Substitutions in a minibinder against a TetR family regulator

A tyrosine on one helix of the target, a TetR family transcriptional regulator, marks the site examined here. A proline and several leucines lie nearby, as do both acidic and basic side chains. The binder was a 63-residue minibinder with three helices. All structures and binding outcomes below came from computational prediction, and none was measured.

Target sequence: MARVREFDTEAALEAAMSAFRRRGYEGTSIQDLVDATGIGRGSLYAAFGSKEGLYLAVMDRYREQYAVPLIELLDSGAPARDLIRAVLVGVVDEVVRDGERLSCLIVSATTERLPHDPEVAKRVRATTTSLEDALVGLIGKAQKSGQVTPDRDARDLARFLLTTVHGLRVMGAINTDRGSMMRVVEVALGCLD

Starting design: PEELKKEAKEAFKIAQELYKSGKMPPPTFFNIRIYYFKAMLLSDEKQIEKILNEIKRKVKKFQ

Predicted structure:
């Protein structure tokens, strides 16, 4: 029989993340999580305390596996416009190529749990702030070098671009036409002129 | 740097196939894609080669 306390935590969190991204927090039952992870209900509760505890652990993993590497890319030293384009194109390709109507974990956490869930709110805000700060740093340097317009505030531009990233992921649930999404990317990149 | 970027492109194609077939975990594929973007956008051969080696190492684990 599967051992209640000896399982691959990383694999469990990844499977749980996929379940939450497909069905949302409220739409994912404990049984769905058992089915997705292959880990018994008792073991899940012992490890994570509750469905919310597991969800918070999933959010922490999402930050480590997805947000942190993205922040590091933005700090890589490549030209700002190219980096921002690469991020936006990557989101479009993720949505279109993978054929999935998976929500962004941050978007779904925000719409389902904020403002009234303080532990979720804390995590959403921390990740959003980290990404925003990375974009501000990138854009600010590019403004000083003349590669990005100096006429708009770097934080306003960063917020606009992050909003666009989330918007493209939401649009994946509506329409996966790459052409139309790429036109949004080109319009968004115009904010840097 | 063109030859290194060509190698990165080939390694990324393998990663895409592994991911699509379910053999590669999503965070591994995401990280390889990030490294691929870095390799395509940088000019320094030493940096590109270091990134290429990381992509190849990650891909090899799942082949």

The starting design could not be placed on the target with confidence. It served as the first lead, and each variant was made from the current lead and compared with it.

Variant 1. E49K left predicted affinity about the same. The substitution reversed a charge on the binder's third helix, where the new lysine made no lasting contact with the target. The starting design remained the lead.

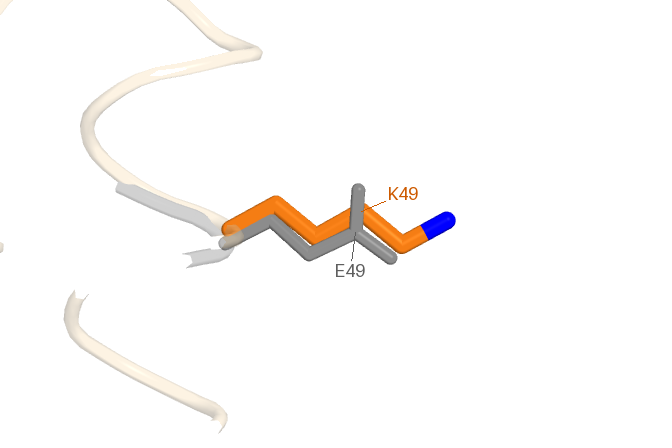
E49K, with the old side chain in gray and the new one in orange; target residues, blue in the close-ups, are too distant to appear here. Each close-up shows one of several predicted models, with close polar atoms joined by dashes; the discussion ignores those that don't recur across predictions.

Variant 2. P26L+F30N was disfavored by the calculation. Both positions lay early in the binder's second helix, where a rigid proline gave way to leucine and an aromatic ring to a small amide. Neither this variant nor the lead had a reliable placement, so contacts could not explain the difference.

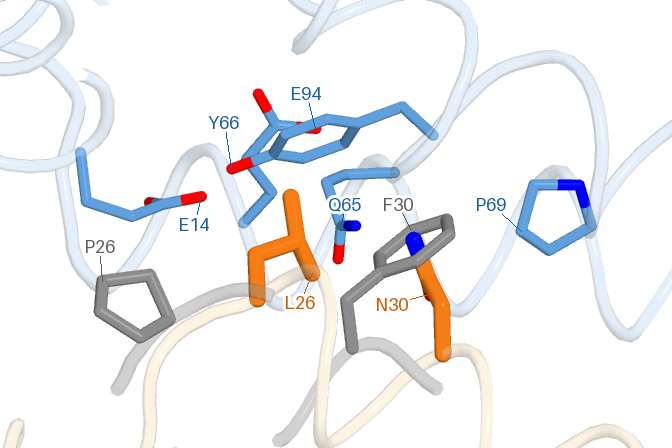
P26L+F30N, shown with target Glu14, Gln65, Tyr66, Pro69 and Glu94.

Variant 3. With F30D, predicted affinity increased. The binder now took up a defined position, in which its Asp30 formed salt bridges with target Arg21 and Arg97 and lay against Tyr66 and Glu94. A short carboxylate probably suited this charged patch better than a phenyl ring, even with the target's acidic Glu94 and Asp98 close by. This variant became the current lead.

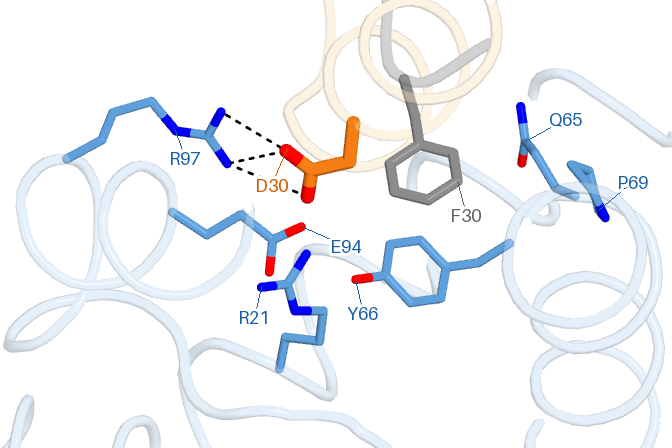
F30D among target Arg21, Tyr66, Glu94 and Arg97.

Variant 4. T28P decreased predicted affinity. Binder Thr28, in the second helix, had hydrogen-bonded to target Glu14, whereas proline only rested against it. Binder Pro27 gained a contact with Glu14 and a backbone hydrogen bond to target Tyr66, but binder Asn31 and Ile34 lost their packing against target Gln65 and Leu70, respectively. Another proline may have shifted the start of the helix at the expense of later turns.

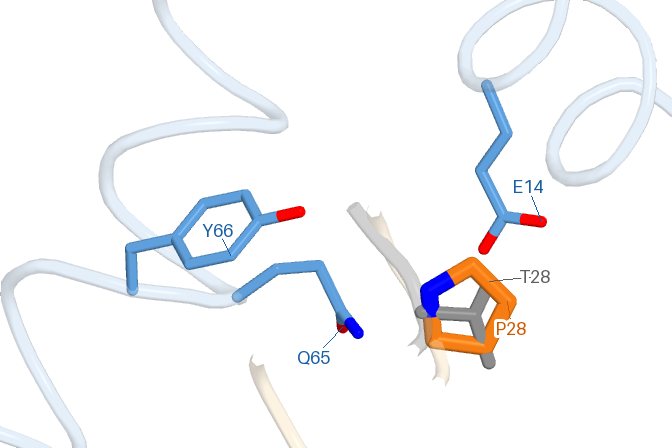
T28P, shown with target Glu14, Gln65 and Tyr66.

Variant 5. D30Y+N31F was strongly disfavored by the calculation, and the binder's placement became uncertain. In the lead, binder Asp30 had paired with target arginines, and its neighbor Asn31 had hydrogen-bonded to the backbone of target Gln65. Bulky aromatic rings were plausibly poor replacements for these small polar groups, though the cost could not be divided between them.

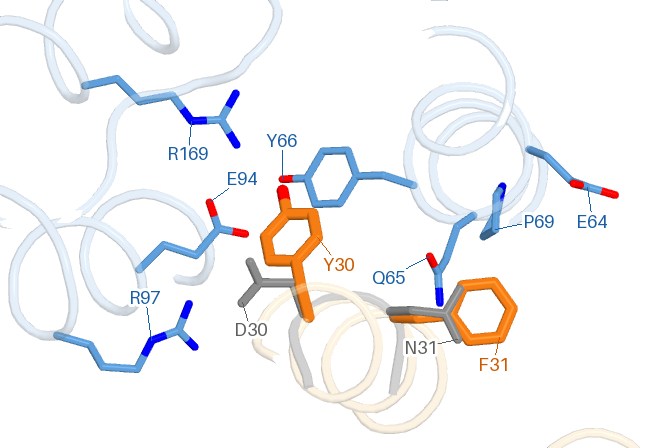
D30Y+N31F laid onto the earlier design's pose, with target Gln65, Tyr66, Glu94 and Arg97.

Variant 6. T28A+F37T produced a large increase in predicted affinity. Binder Ala28 gave up the threonine's hydrogen bond and only grazed target Glu14. Farther along the second helix, Phe37 had lain against target Ala86 and Gly90, while the smaller Thr37 met Leu73 instead. Binder Arg33 exchanged a hydrogen bond to the backbone of target Gly90 for simple packing against it. Removing the ring may have let the helix settle more comfortably, but neither substitution was tested alone. Both were carried forward with F30D.

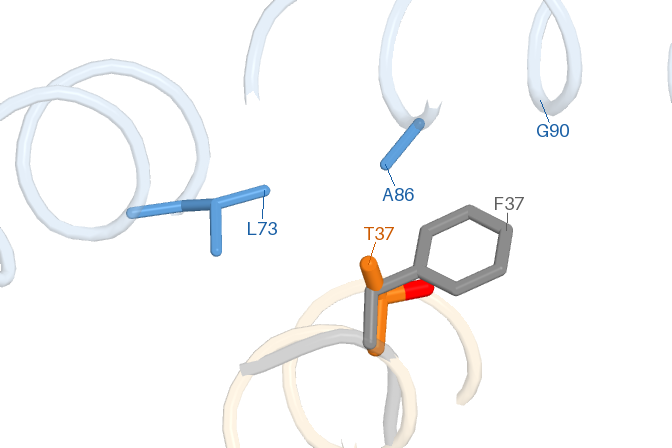
F37T, shown with target Leu73, Ala86 and Gly90.

Variant 7. A28R+L41E sharply decreased predicted affinity and left no dependable model of the complex. The substitutions lay near opposite ends of the binder's second helix. Ala28 had only brushed target Glu14, while Leu41 had nestled against target Asp82 and Leu83. A glutamate there would replace a nonpolar contact with a negative charge beside Asp82, although the bulk of the new arginine could also have contributed.

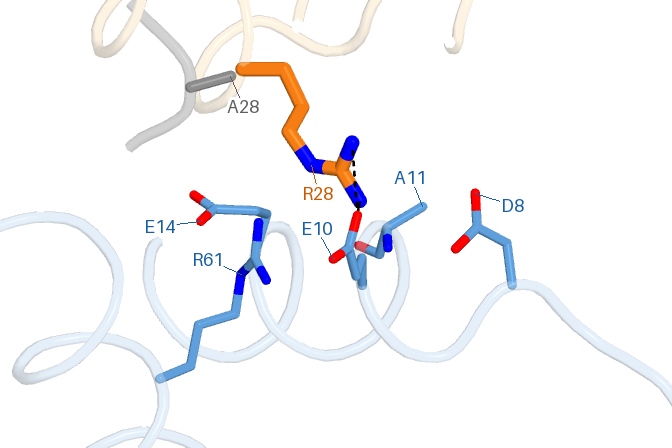
A28R, shown with target Asp8, Glu10, Glu14 and Arg61.

Variant 8. D30Y was disfavored by the calculation. Binder Tyr30 stayed against target Tyr66 and hydrogen-bonded to its backbone, but the aspartate's salt bridge to target Arg97 was gone, as was the one between binder Arg33 and target Glu94. Binder Pro27 traded target Met17 for Gln65, and binder Leu42 reached target Ala78. The new contacts apparently did not repay the lost charge pairs, and Asp30 was kept.

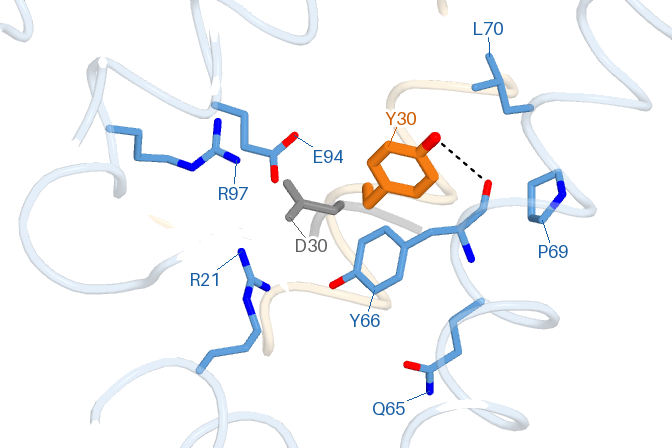
D30Y among target Arg21, Tyr66, Glu94 and Arg97.

Variant 9. Y19F made little difference to predicted affinity. Tyr19, on the binder's first helix, had hydrogen-bonded to target Arg97 and Asp98. Phenylalanine lost those bonds but kept its ring against Arg97, while binder Phe29 lost touch with that arginine. The hydroxyl seemed to add little, perhaps because water could satisfy the same partners. The lead was unchanged.

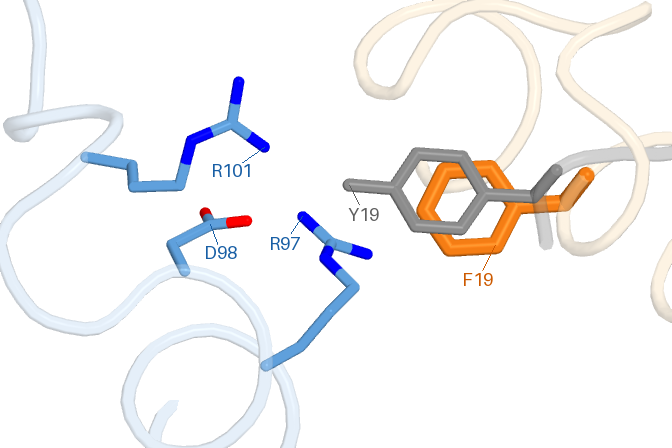
Y19F beside target Arg97, Asp98 and Arg101.

Variant 10. With K38Q, predicted affinity decreased. Lysine and glutamine at this position on the binder's second helix both lay against target Leu73 and Ser76, so the contacts did not account for the loss. The positive charge may have helped at longer range, given the nearby target Glu72.

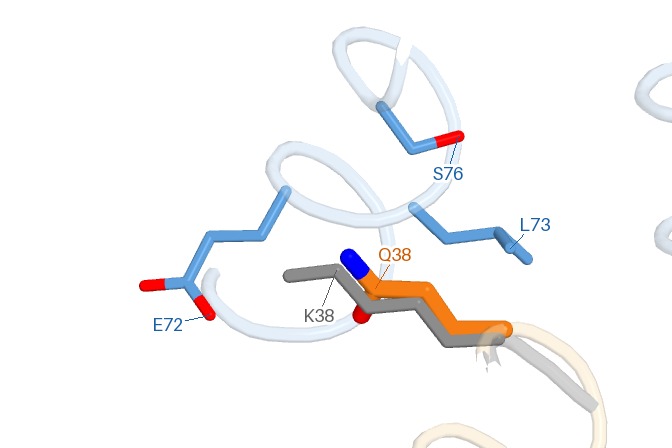
K38Q, shown with target Glu72, Leu73 and Ser76.

Variant 11. D30Q lowered predicted affinity. Binder Gln30 retained the contacts with target Tyr66 and Glu94, and even replaced a like-charge encounter with a hydrogen bond to Glu94. It could not form the salt bridge to target Arg97, however, and binder Arg33 moved its own salt bridge from target Glu94 to Asp93. Together with the phenylalanine and tyrosine results, this suggested that position 30 benefited from a negative charge, beyond polarity alone.

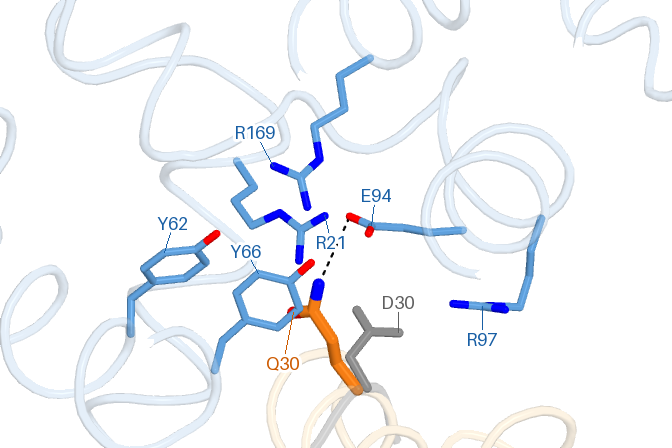
D30Q among target Arg21, Tyr66, Glu94 and Arg97.

Variant 12. L42F was heavily disfavored by the calculation. In the loop after the binder's second helix, both side chains touched target Ser76, but with phenylalanine the neighboring binder Leu41 lost its contact with target Asp82. The larger ring may have disturbed the seating of the helix end, although so small a change in contacts did not fully explain so large a drop.

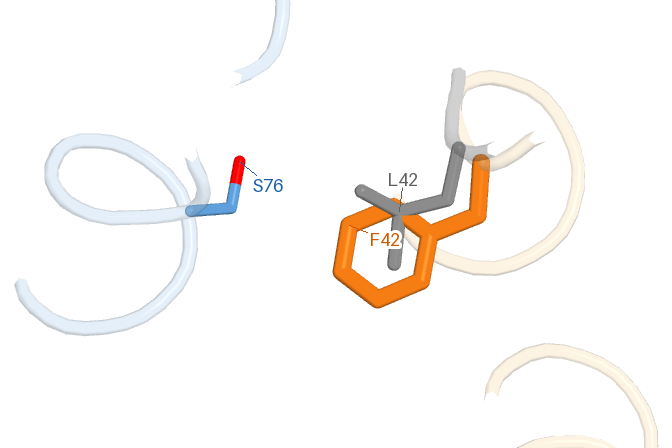
L42F beside target Ser76.

Variant 13. K9R was essentially neutral in the calculation. It preserved a positive charge on the binder's first helix, at a position where neither side chain engaged the target consistently. The lead kept its lysine.

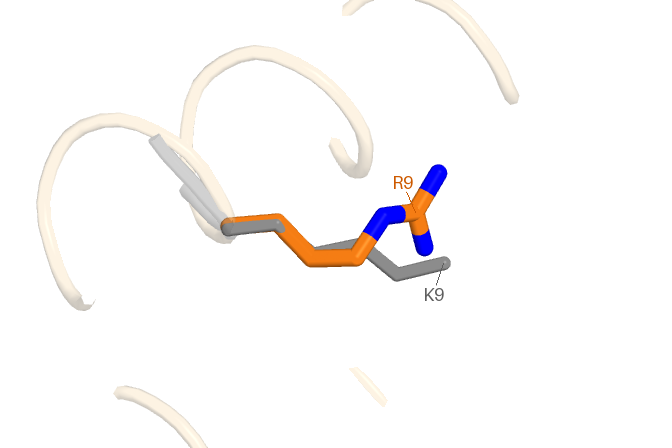
K9R, with no target residue near enough to be drawn.

Variant 14. I34V+L41V caused a large decrease in predicted affinity, and the binder could no longer be positioned reliably. On its second helix, Ile34 had rested on target Tyr66 and Pro69, and Leu41 on target Asp82 and Leu83. Valine is also nonpolar, but it is shorter and less favorable in a helix. Lost reach was a likely cause, though either substitution could have been mainly responsible.

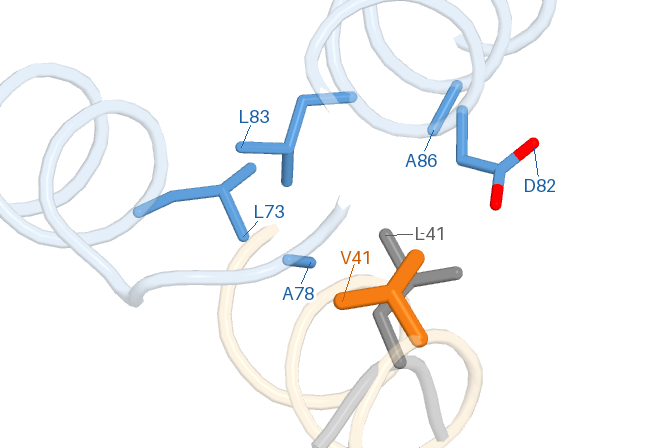
L41V, shown with target Leu73, Ala78, Asp82, Leu83 and Ala86.

Variant 15. Y19R+F29E left predicted affinity roughly level. Both of the binder's aromatic rings had leaned on target Arg97. Arg19 maintained that contact, but lost the tyrosine's hydrogen bonds and brought like charges together, while Glu29 on the binder's second helix formed a salt bridge with Arg97. The effects may have cancelled, or both may have been small. Neither substitution was kept.

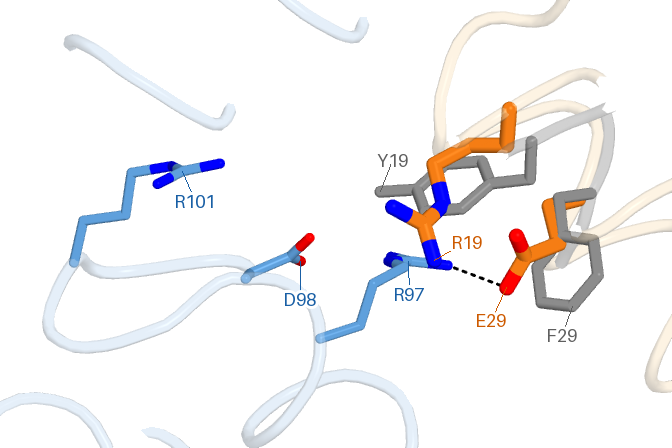
Y19R+F29E beside target Arg97, Asp98 and Arg101.

Variant 16. P27L was favored by the calculation. Near the start of the binder's second helix, proline had touched target Glu14 and Met17. Leucine let go of Glu14, kept Met17 and extended to target Arg61, Tyr62 and Gln65. Its longer nonpolar side chain probably filled the space among the methionine, the aromatic ring and the carbon stems of the polar residues more completely. This variant became the current lead.

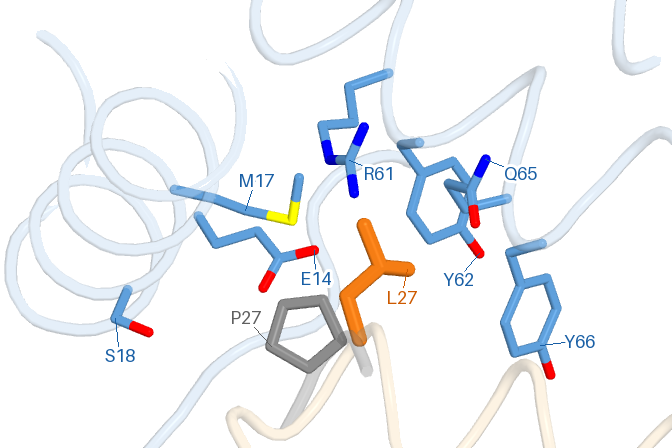
P27L among target Glu14, Met17, Arg61, Tyr62 and Gln65.

Variant 17. With P25S, predicted affinity stayed about the same. In the loop before the binder's second helix, proline had rested against target Glu14, and serine hydrogen-bonded to it instead. The two interactions appeared to be of similar worth, and the proline stayed.

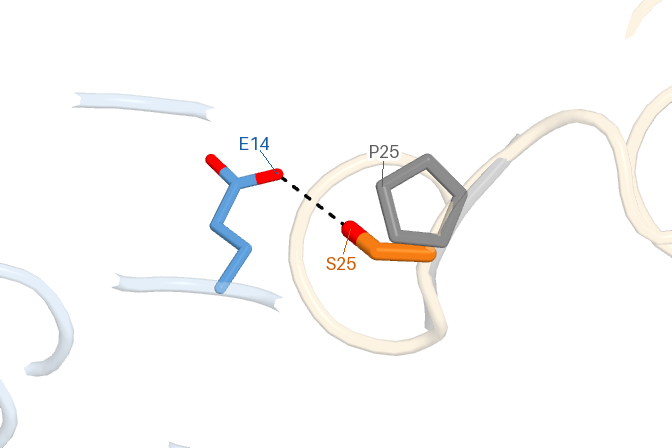
P25S beside target Glu14.

The best design overall was variant 16, which carried P27L+T28A+F30D+F37T. The calculation strongly favored it over the starting design and modelled its interface with confidence.

Final design: PEELKKEAKEAFKIAQELYKSGKMPPLAFDNIRIYYTKAMLLSDEKQIEKILNEIKRKVKKFQ

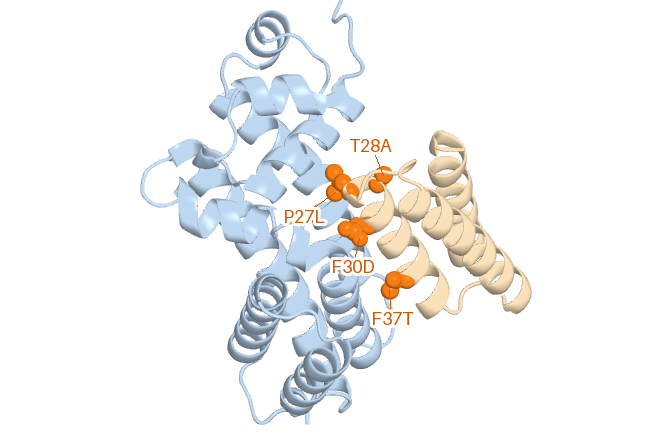
The final complex, with the target in pale blue, the binder in pale orange and the side chains changed by P27L+T28A+F30D+F37T as orange spheres.

For this target, the predictions favored a binder that laid one helix across the site and matched its mixed chemistry. Binder position 27 did better with a leucine reaching toward target Met17 and Tyr62. Position 30 did best with aspartate, paired with target Arg97 alongside the salt bridge from binder Arg33 to target Glu94. Binder Asn31 bonded to the backbone of target Gln65, Ile34 covered target Tyr66, Pro69, Leu70 and Leu73, and binder Leu41 met target Asp82 and Leu83, although these three binder positions were varied only in double substitutions. Near target Ser76, lysine was preferred at binder position 38 and leucine at 42. Small side chains at 28 and 37 were favored as a pair.

The predictions argued against neutral residues at binder position 30, proline at 28, glutamine at 38 and phenylalanine at 42. They also went against aromatic rings at both 30 and 31, valines at both 34 and 41, and arginine at 28 combined with glutamate at 41. Binder positions 9, 19, 25, 29 and 49 tolerated the substitutions tried, with no clear gain in predicted affinity.